A glutamate on a loop, with prolines close by, is the landmark of this site on a bacterial MIP18 family-like domain-containing protein. Facing it is a helical minibinder of 94 residues.

Target sequence: MEEKLMRALHEVLDPEYPVNVVDLGLVRGVAYDKGKARVRLTFTSLGCPCTEIIKEDIRNRLLQVEGVQEVEIEEVFEPWSAEDISPKGRLILLQLGVT

Starting binder: PSSAERRRRAERGRRVLAVLERLARSLSPESRYYRRFEFLQSRLDEGLLAAPPSEESRDRIYATREPALAVLALEIARDSGSPEARRLVRRALQ

Predicted structure:
Amino acid sequence: MEEKLMRALHEVLDPEYPVNVVDLGLVRGVAYDKGKARVRLTFTSLGCPCTEIIKEDIRNRLLQVEGVQEVEIEEVFEPWSAEDISPKGRLILLQLGVT
Amino acid sequence: PSSAERRRRAERGRRVLAVLERLARSLSPESRYYRRFEFLQSRLDEGLLAAPPSEESRDRIYATREPALAVLALEIARDSGSPEARRLVRRALQ
């Protein structure tokens, strides 16, 4: 189940840089228990205006996964840095001309 | 990317933004698409205000935002079911 949730999260794009939230290093954990999906999420900066957009998009996407009836998103205060971006994410950003 | 490539992307960004402004008029202020549009508009405006007053600097800002604007426009056109919206977006991305 957790692998399926992570695969689904690869379809959720950041609204500012159209790279998925996993490759941007924003997803810090995922768990599943009895119909409830739990996502640990960090952000590039505190108070980012896109935070609620991303949370709503994650919730909508994970509710489409079979066996998921509830989604809980936990914002974690783990520092994010550009080093958290995966190699694939860095390639996508390069192709987009961001870096 | 070359100055010519950046200018082409900036021009596309401007065209897509114009289409988005038209499409957004039909969106509820509470829709997630409208909120994404508002967010992207605010980030674009912030960049333009902070940039040096030069054509090259403004092209850099529009080119940086073009991919996110394009994705949003494509999603709106797809979800609207409007052949006209799809045509407008496709034309803007050329």

That glutamate, target E16, forms salt bridges with binder R43 and R65, while binder F39 rests against it and the neighbouring nonpolar surface. All structures and effects on binding here are computed predictions, not laboratory measurements. Each variant makes substitutions in the working design, the best binder so far.

## Variant 1

Problem: Binder R65 on helix 3 packs against target E16 and pairs with its charge; L74 has no stable target contact. True or false: the R65K/L74R variant is predicted to bind less tightly than the starting design.

Solution: False; it is predicted to bind more tightly, and both substitutions are kept. K65 preserves the E16 interactions and R74 finds no lasting partner, so the contacts do not explain the gain.

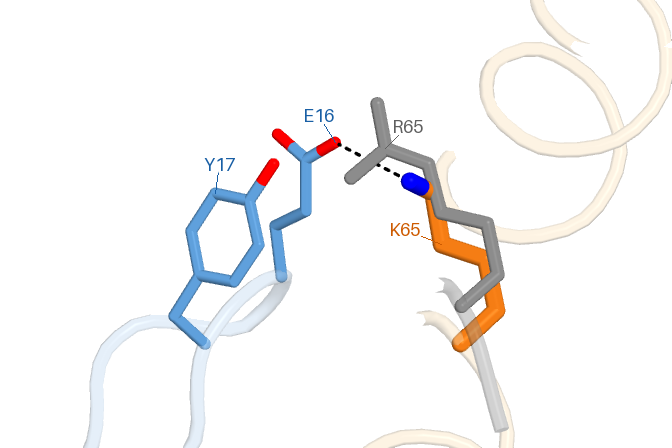
R65K near target E16 and Y17, with the old side chain gray, the new one orange and target residues blue. Throughout, dashed lines are the polar contacts of just the one model drawn; the discussion ignores those that don't recur across predictions.

## Variant 2

Problem: L27S changes a binder loop residue outside the interface, and K65F replaces a partner of target E16. How does predicted binding compare with the working design's?

Solution: It is modelled as far weaker, with no reliable placement, and the pair is dropped. Phenylalanine cannot form a salt bridge, a plausible cost, though L27S may also unsettle the fold.

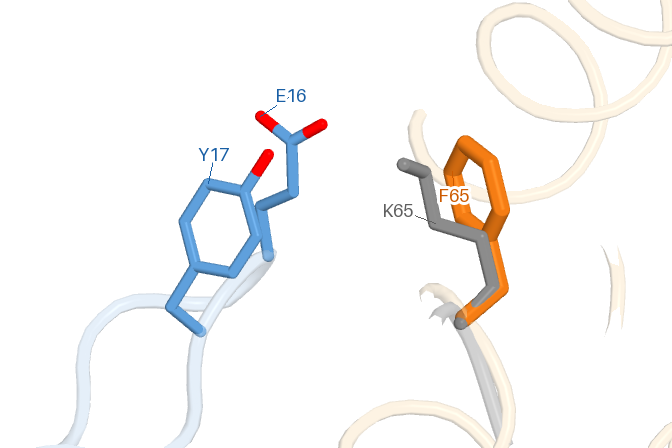
K65F laid onto the earlier pose, beside target E16 and Y17.

## Variant 3

Problem: On binder helix 3, A68 touches target E16, and V71 touches target L13 and P18. Good or bad for predicted binding: A68E with V71W?

Solution: Very bad; no convincing complex emerges, and neither is kept. The new glutamate may repel target E16, and tryptophan may crowd the loop.

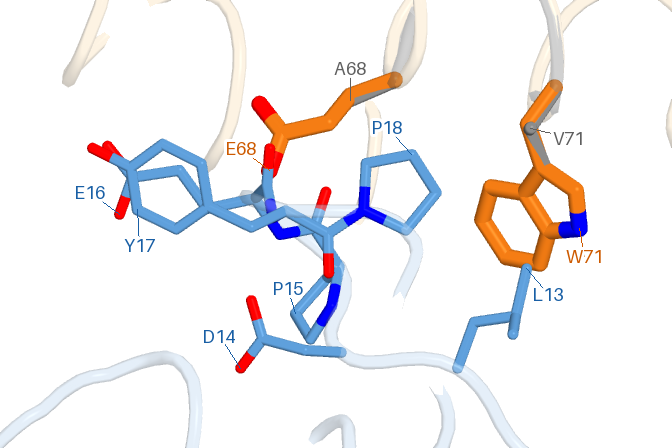
A68E and V71W overlaid on the earlier pose, along target L13 through P18.

## Variant 4

Problem: Binder R9 on helix 1 hydrogen-bonds to the backbone of target L96. F39 on helix 2 lies against target P15, E16, P49, C50 and I53. True or false: R9F/F39L is predicted to bind less tightly than the working design.

Solution: True, by a wide margin, so it is discarded. F9 loses the hydrogen bond, and L39 no longer reaches target E16 or P49. Binder K65 stops packing against E16, although R35 gains target I53. Either the lost bond or the smaller nonpolar surface could be responsible.

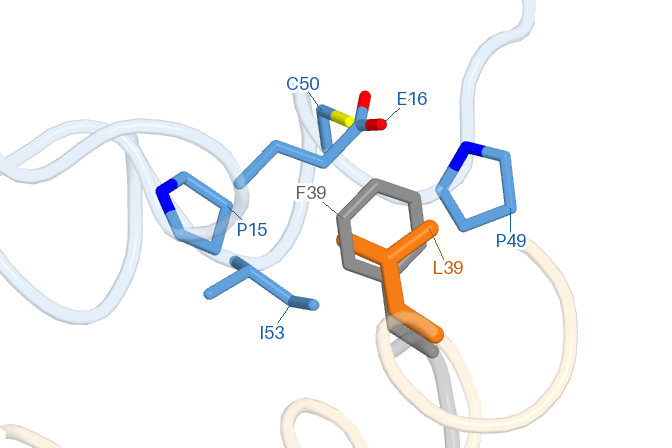
F39L among target P15, E16, P49, C50 and I53.

## Variant 5

Problem: Binder R32 on helix 2 touches target E56 and forms a salt bridge with D57; F39 covers the patch around target P49. Describe how R32D/F39Y is expected to bind compared with the working design.

Solution: Expected binding is far weaker, with no dependable arrangement, and the working design stands. Aspartate probably repels the target's acidic pair, while tyrosine's hydroxyl may be costly to bury.

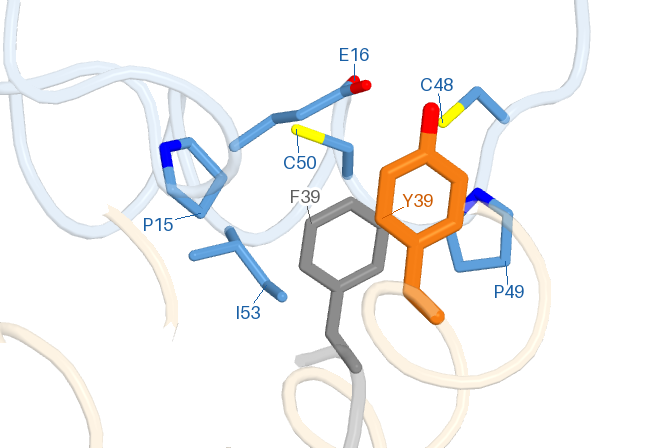
F39Y with target P15, E16, C48, P49, C50 and I53.

## Variant 6

Problem: Binder R35 on helix 2 forms a salt bridge with target E56, as K65 does with target E16. Good or bad for predicted binding: R35M with K65R?

Solution: Very bad; the binder's position becomes uncertain, and both are rejected. Arginine at 65 pairs with E16 in the starting design, so suspicion falls on the uncharged methionine, but undoing R65K may contribute.

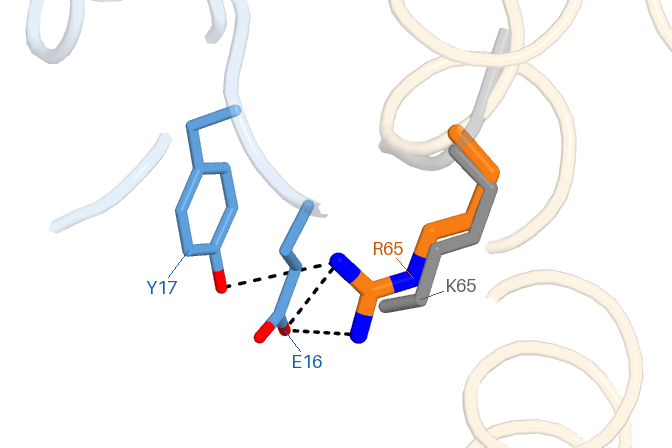
K65R beside target E16 and Y17.

## Variant 7

Problem: Binder P67 on helix 3 nestles against target P18 and L96, while R32 pairs with target D57. True or false: R32E/P67R is predicted to bind less tightly than the working design.

Solution: True, much less tightly in the prediction, which yields no trustworthy complex. Neither stays. Charge reversal may again cause repulsion, and a long, charged arginine seems ill suited to proline's nonpolar niche.

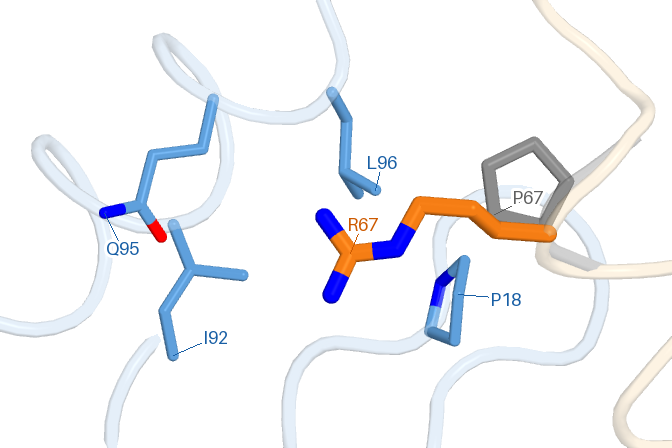
P67R placed on the earlier pose, near target P18, I92, Q95 and L96.

## Variant 8

Problem: Binder R9 bonds to the backbone of target L96, and A68 sits against target E16. Describe the predicted binding of R9L/A68L relative to the working design.

Solution: It is computed to be far weaker, without a clear docking position, and is set aside. A leucine side chain cannot donate the hydrogen bond at 9 and may be too bulky at 68.

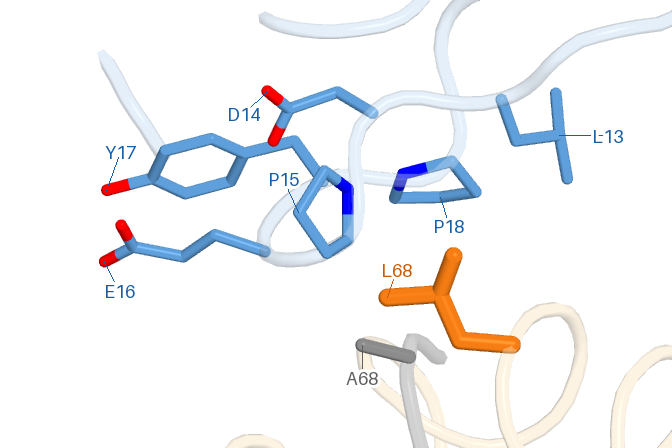
A68L alongside target L13 through P18.

## Variant 9

Problem: On binder helix 2, R36 leans on target I53, part of the patch that F39 covers. Good or bad for predicted binding: R36K with F39N?

Solution: Very bad; the binder cannot be placed reliably, and the pair is dropped. Small, polar asparagine is probably a poor replacement for an aromatic ring, though lysine's share is unknown.

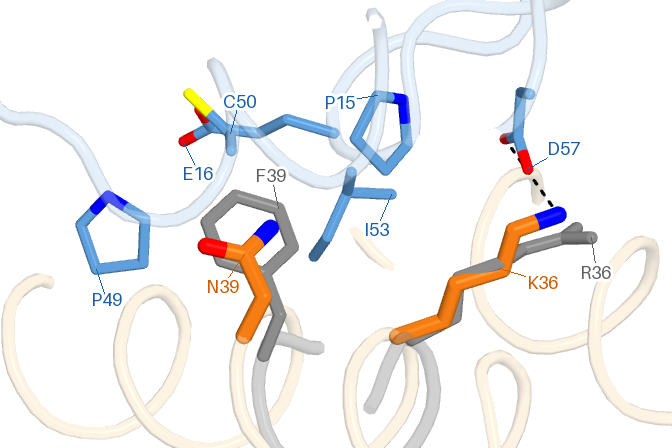
F39N and R36K with target P15, E16, P49, C50, I53 and D57.

## Variant 10

Problem: Binder F39 and A68 both touch target E16, from different helices. True or false: F39Y/A68F is predicted to bind less tightly than the working design.

Solution: True; the predicted loss is large, no credible arrangement appears, and neither is kept. Both add bulk where room may be scarce, but tyrosine again comes with a second change and cannot be judged alone.

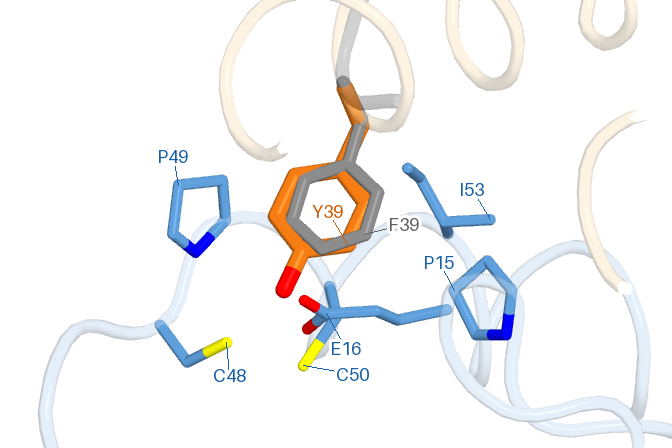
F39Y superimposed on the earlier pose, among target P15, E16, C48, P49, C50 and I53.

## Variant 11

Problem: Binder R36 rests on target I53, and T64 on helix 3 only grazes target Y17. How is R36H/T64K predicted to bind compared with the working design?

Solution: It is predicted to bind more tightly and becomes the working design. H36 lies against target P15 and hydrogen-bonds to its backbone, while K64 just brushes target V98. Binder F39 loses its packing with target I53, and K65 its packing with E16. The new hydrogen bond plausibly outweighs these losses, although T64K may also help.

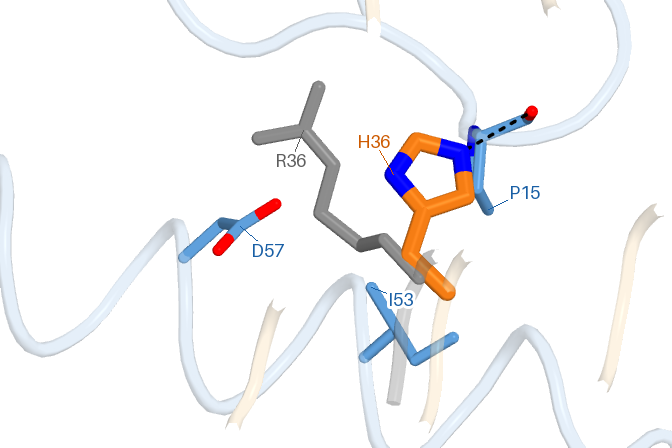
R36H with target P15, I53 and D57.

## Variant 12

Problem: Binder R35 pairs with target E56, and H36 bonds to the backbone of target P15. Good or bad for predicted binding: R35F with H36N?

Solution: Very bad; the complex is left uncertain, and both are discarded. Phenylalanine forfeits the salt bridge, and the shorter asparagine may not reproduce histidine's bond.

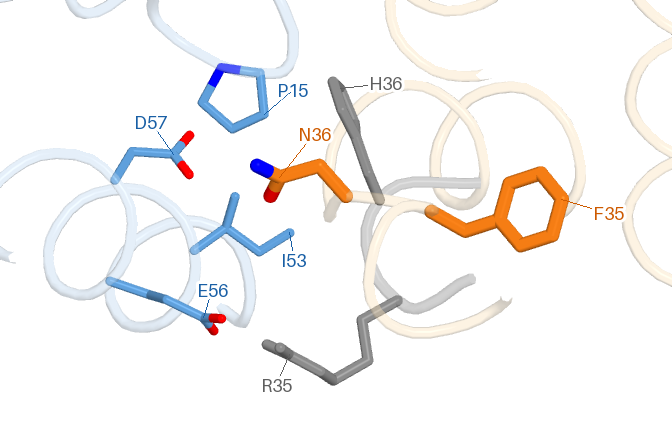
R35F and H36N laid onto the earlier pose, near target P15, I53, E56 and D57.

## Variant 13

Problem: Binder F39 now touches target P15, E16, C48, P49 and C50, and A68 still meets E16. True or false: F39R/A68S is predicted to bind less tightly than the working design.

Solution: True, and by a lot; no reliable placement is found, so the working design stays. Arginine would put charge on a largely nonpolar patch, and serine's added polarity may also cost something.

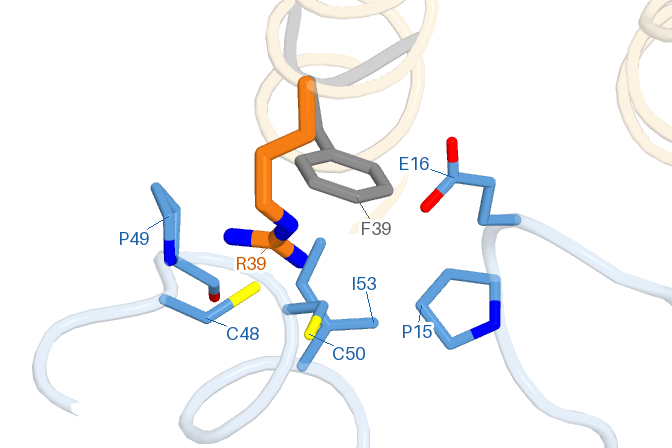
F39R overlaid on the earlier pose, among target P15, E16, C48, P49, C50 and I53.

## Variant 14

Problem: Neither binder G13 on helix 1 nor E66 on helix 3 consistently touches the target. Describe the predicted binding of G13A/E66Q relative to the working design.

Solution: It is modelled as tighter, and both are carried forward. Neither new residue makes a lasting contact, but binder K65 packs against target E16 again. The effect may be indirect: alanine favors a helix more than glycine does, and glutamine removes a negative charge from a binder facing an acidic site.

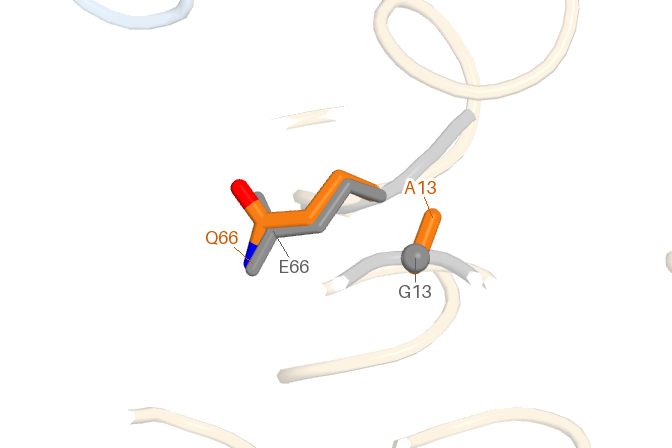
G13A and E66Q, with no target residue near enough to draw.

## Variant 15

Problem: Binder R32 engages target E56 and D57, while H36 holds target P15. Good or bad for predicted binding: R32Y with H36M?

Solution: Very bad; there is no convincing fit, and neither is retained. Tyrosine lacks the charge for the salt bridge and methionine cannot donate histidine's hydrogen bond, so either could explain the loss.

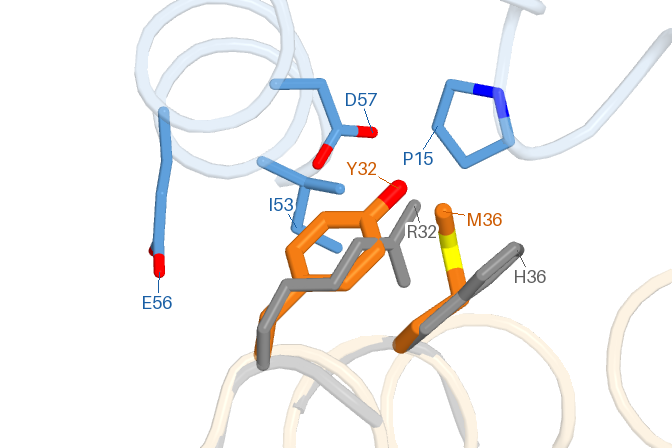
R32Y and H36M placed on the earlier pose, beside target P15, I53, E56 and D57.

## Variant 16

Problem: Binder R35 bridges to target E56, next to H36 and its bond to target P15. True or false: R35K/H36I is predicted to bind less tightly than the working design.

Solution: True, though the predicted drop is milder than the earlier ones. The pair is not kept. K35 retains the salt bridge and touches target I53, and I36 meets target P15 and I53. Binder R32 shifts its packing from target E56 to D57, and L40 reaches target E16. The added packing may not repay the lost hydrogen bond, though lysine could also matter.

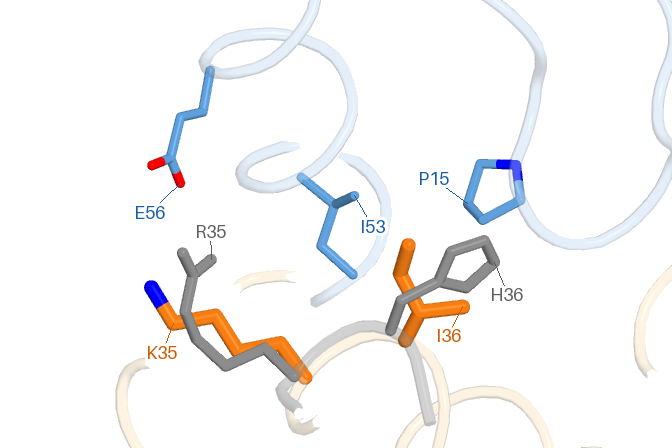
H36I and R35K with target P15, I53 and E56.

## What the target asks of a binder

The best design is variant 14, which carries G13A, R36H, T64K, R65K, E66Q and L74R. It has a confidently modelled interface and is predicted to bind far better than the start.

Final binder: PSSAERRRRAERARRVLAVLERLARSLSPESRYYRHFEFLQSRLDEGLLAAPPSEESRDRIYAKKQPALAVLAREIARDSGSPEARRLVRRALQ

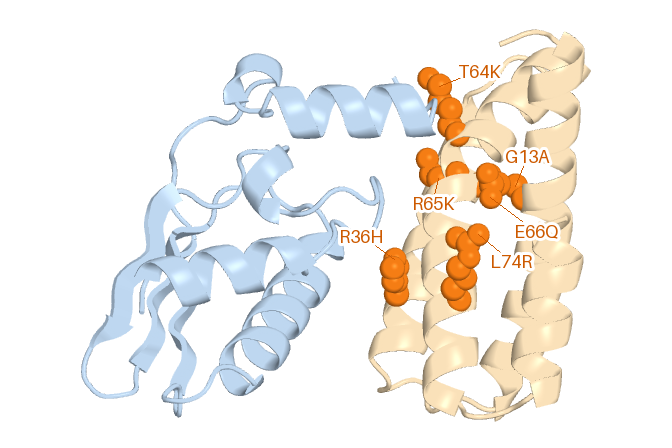
The final complex, with the target pale blue, the binder pale orange and side chains that differ from the start as orange spheres.

The predictions favor positive side chains opposite the target's acids: binder R43 and K65 at E16, R32 at D57, and R35 at E56. They favor phenylalanine at binder position 39, covering target P15, E16, P49, C50 and I53, and hydrogen-bond donors, R9 and H36, for the backbone of target L96 and P15 respectively. Compact binder residues P67, A68 and V71 suit the target loop around E16 and P18.

Because substitutions come in pairs, each single-position preference is an inference. The predictions argue against removing or reversing those positive charges, replacing F39, giving up the backbone hydrogen bonds, or adding bulk or charge at binder positions 67, 68 and 71.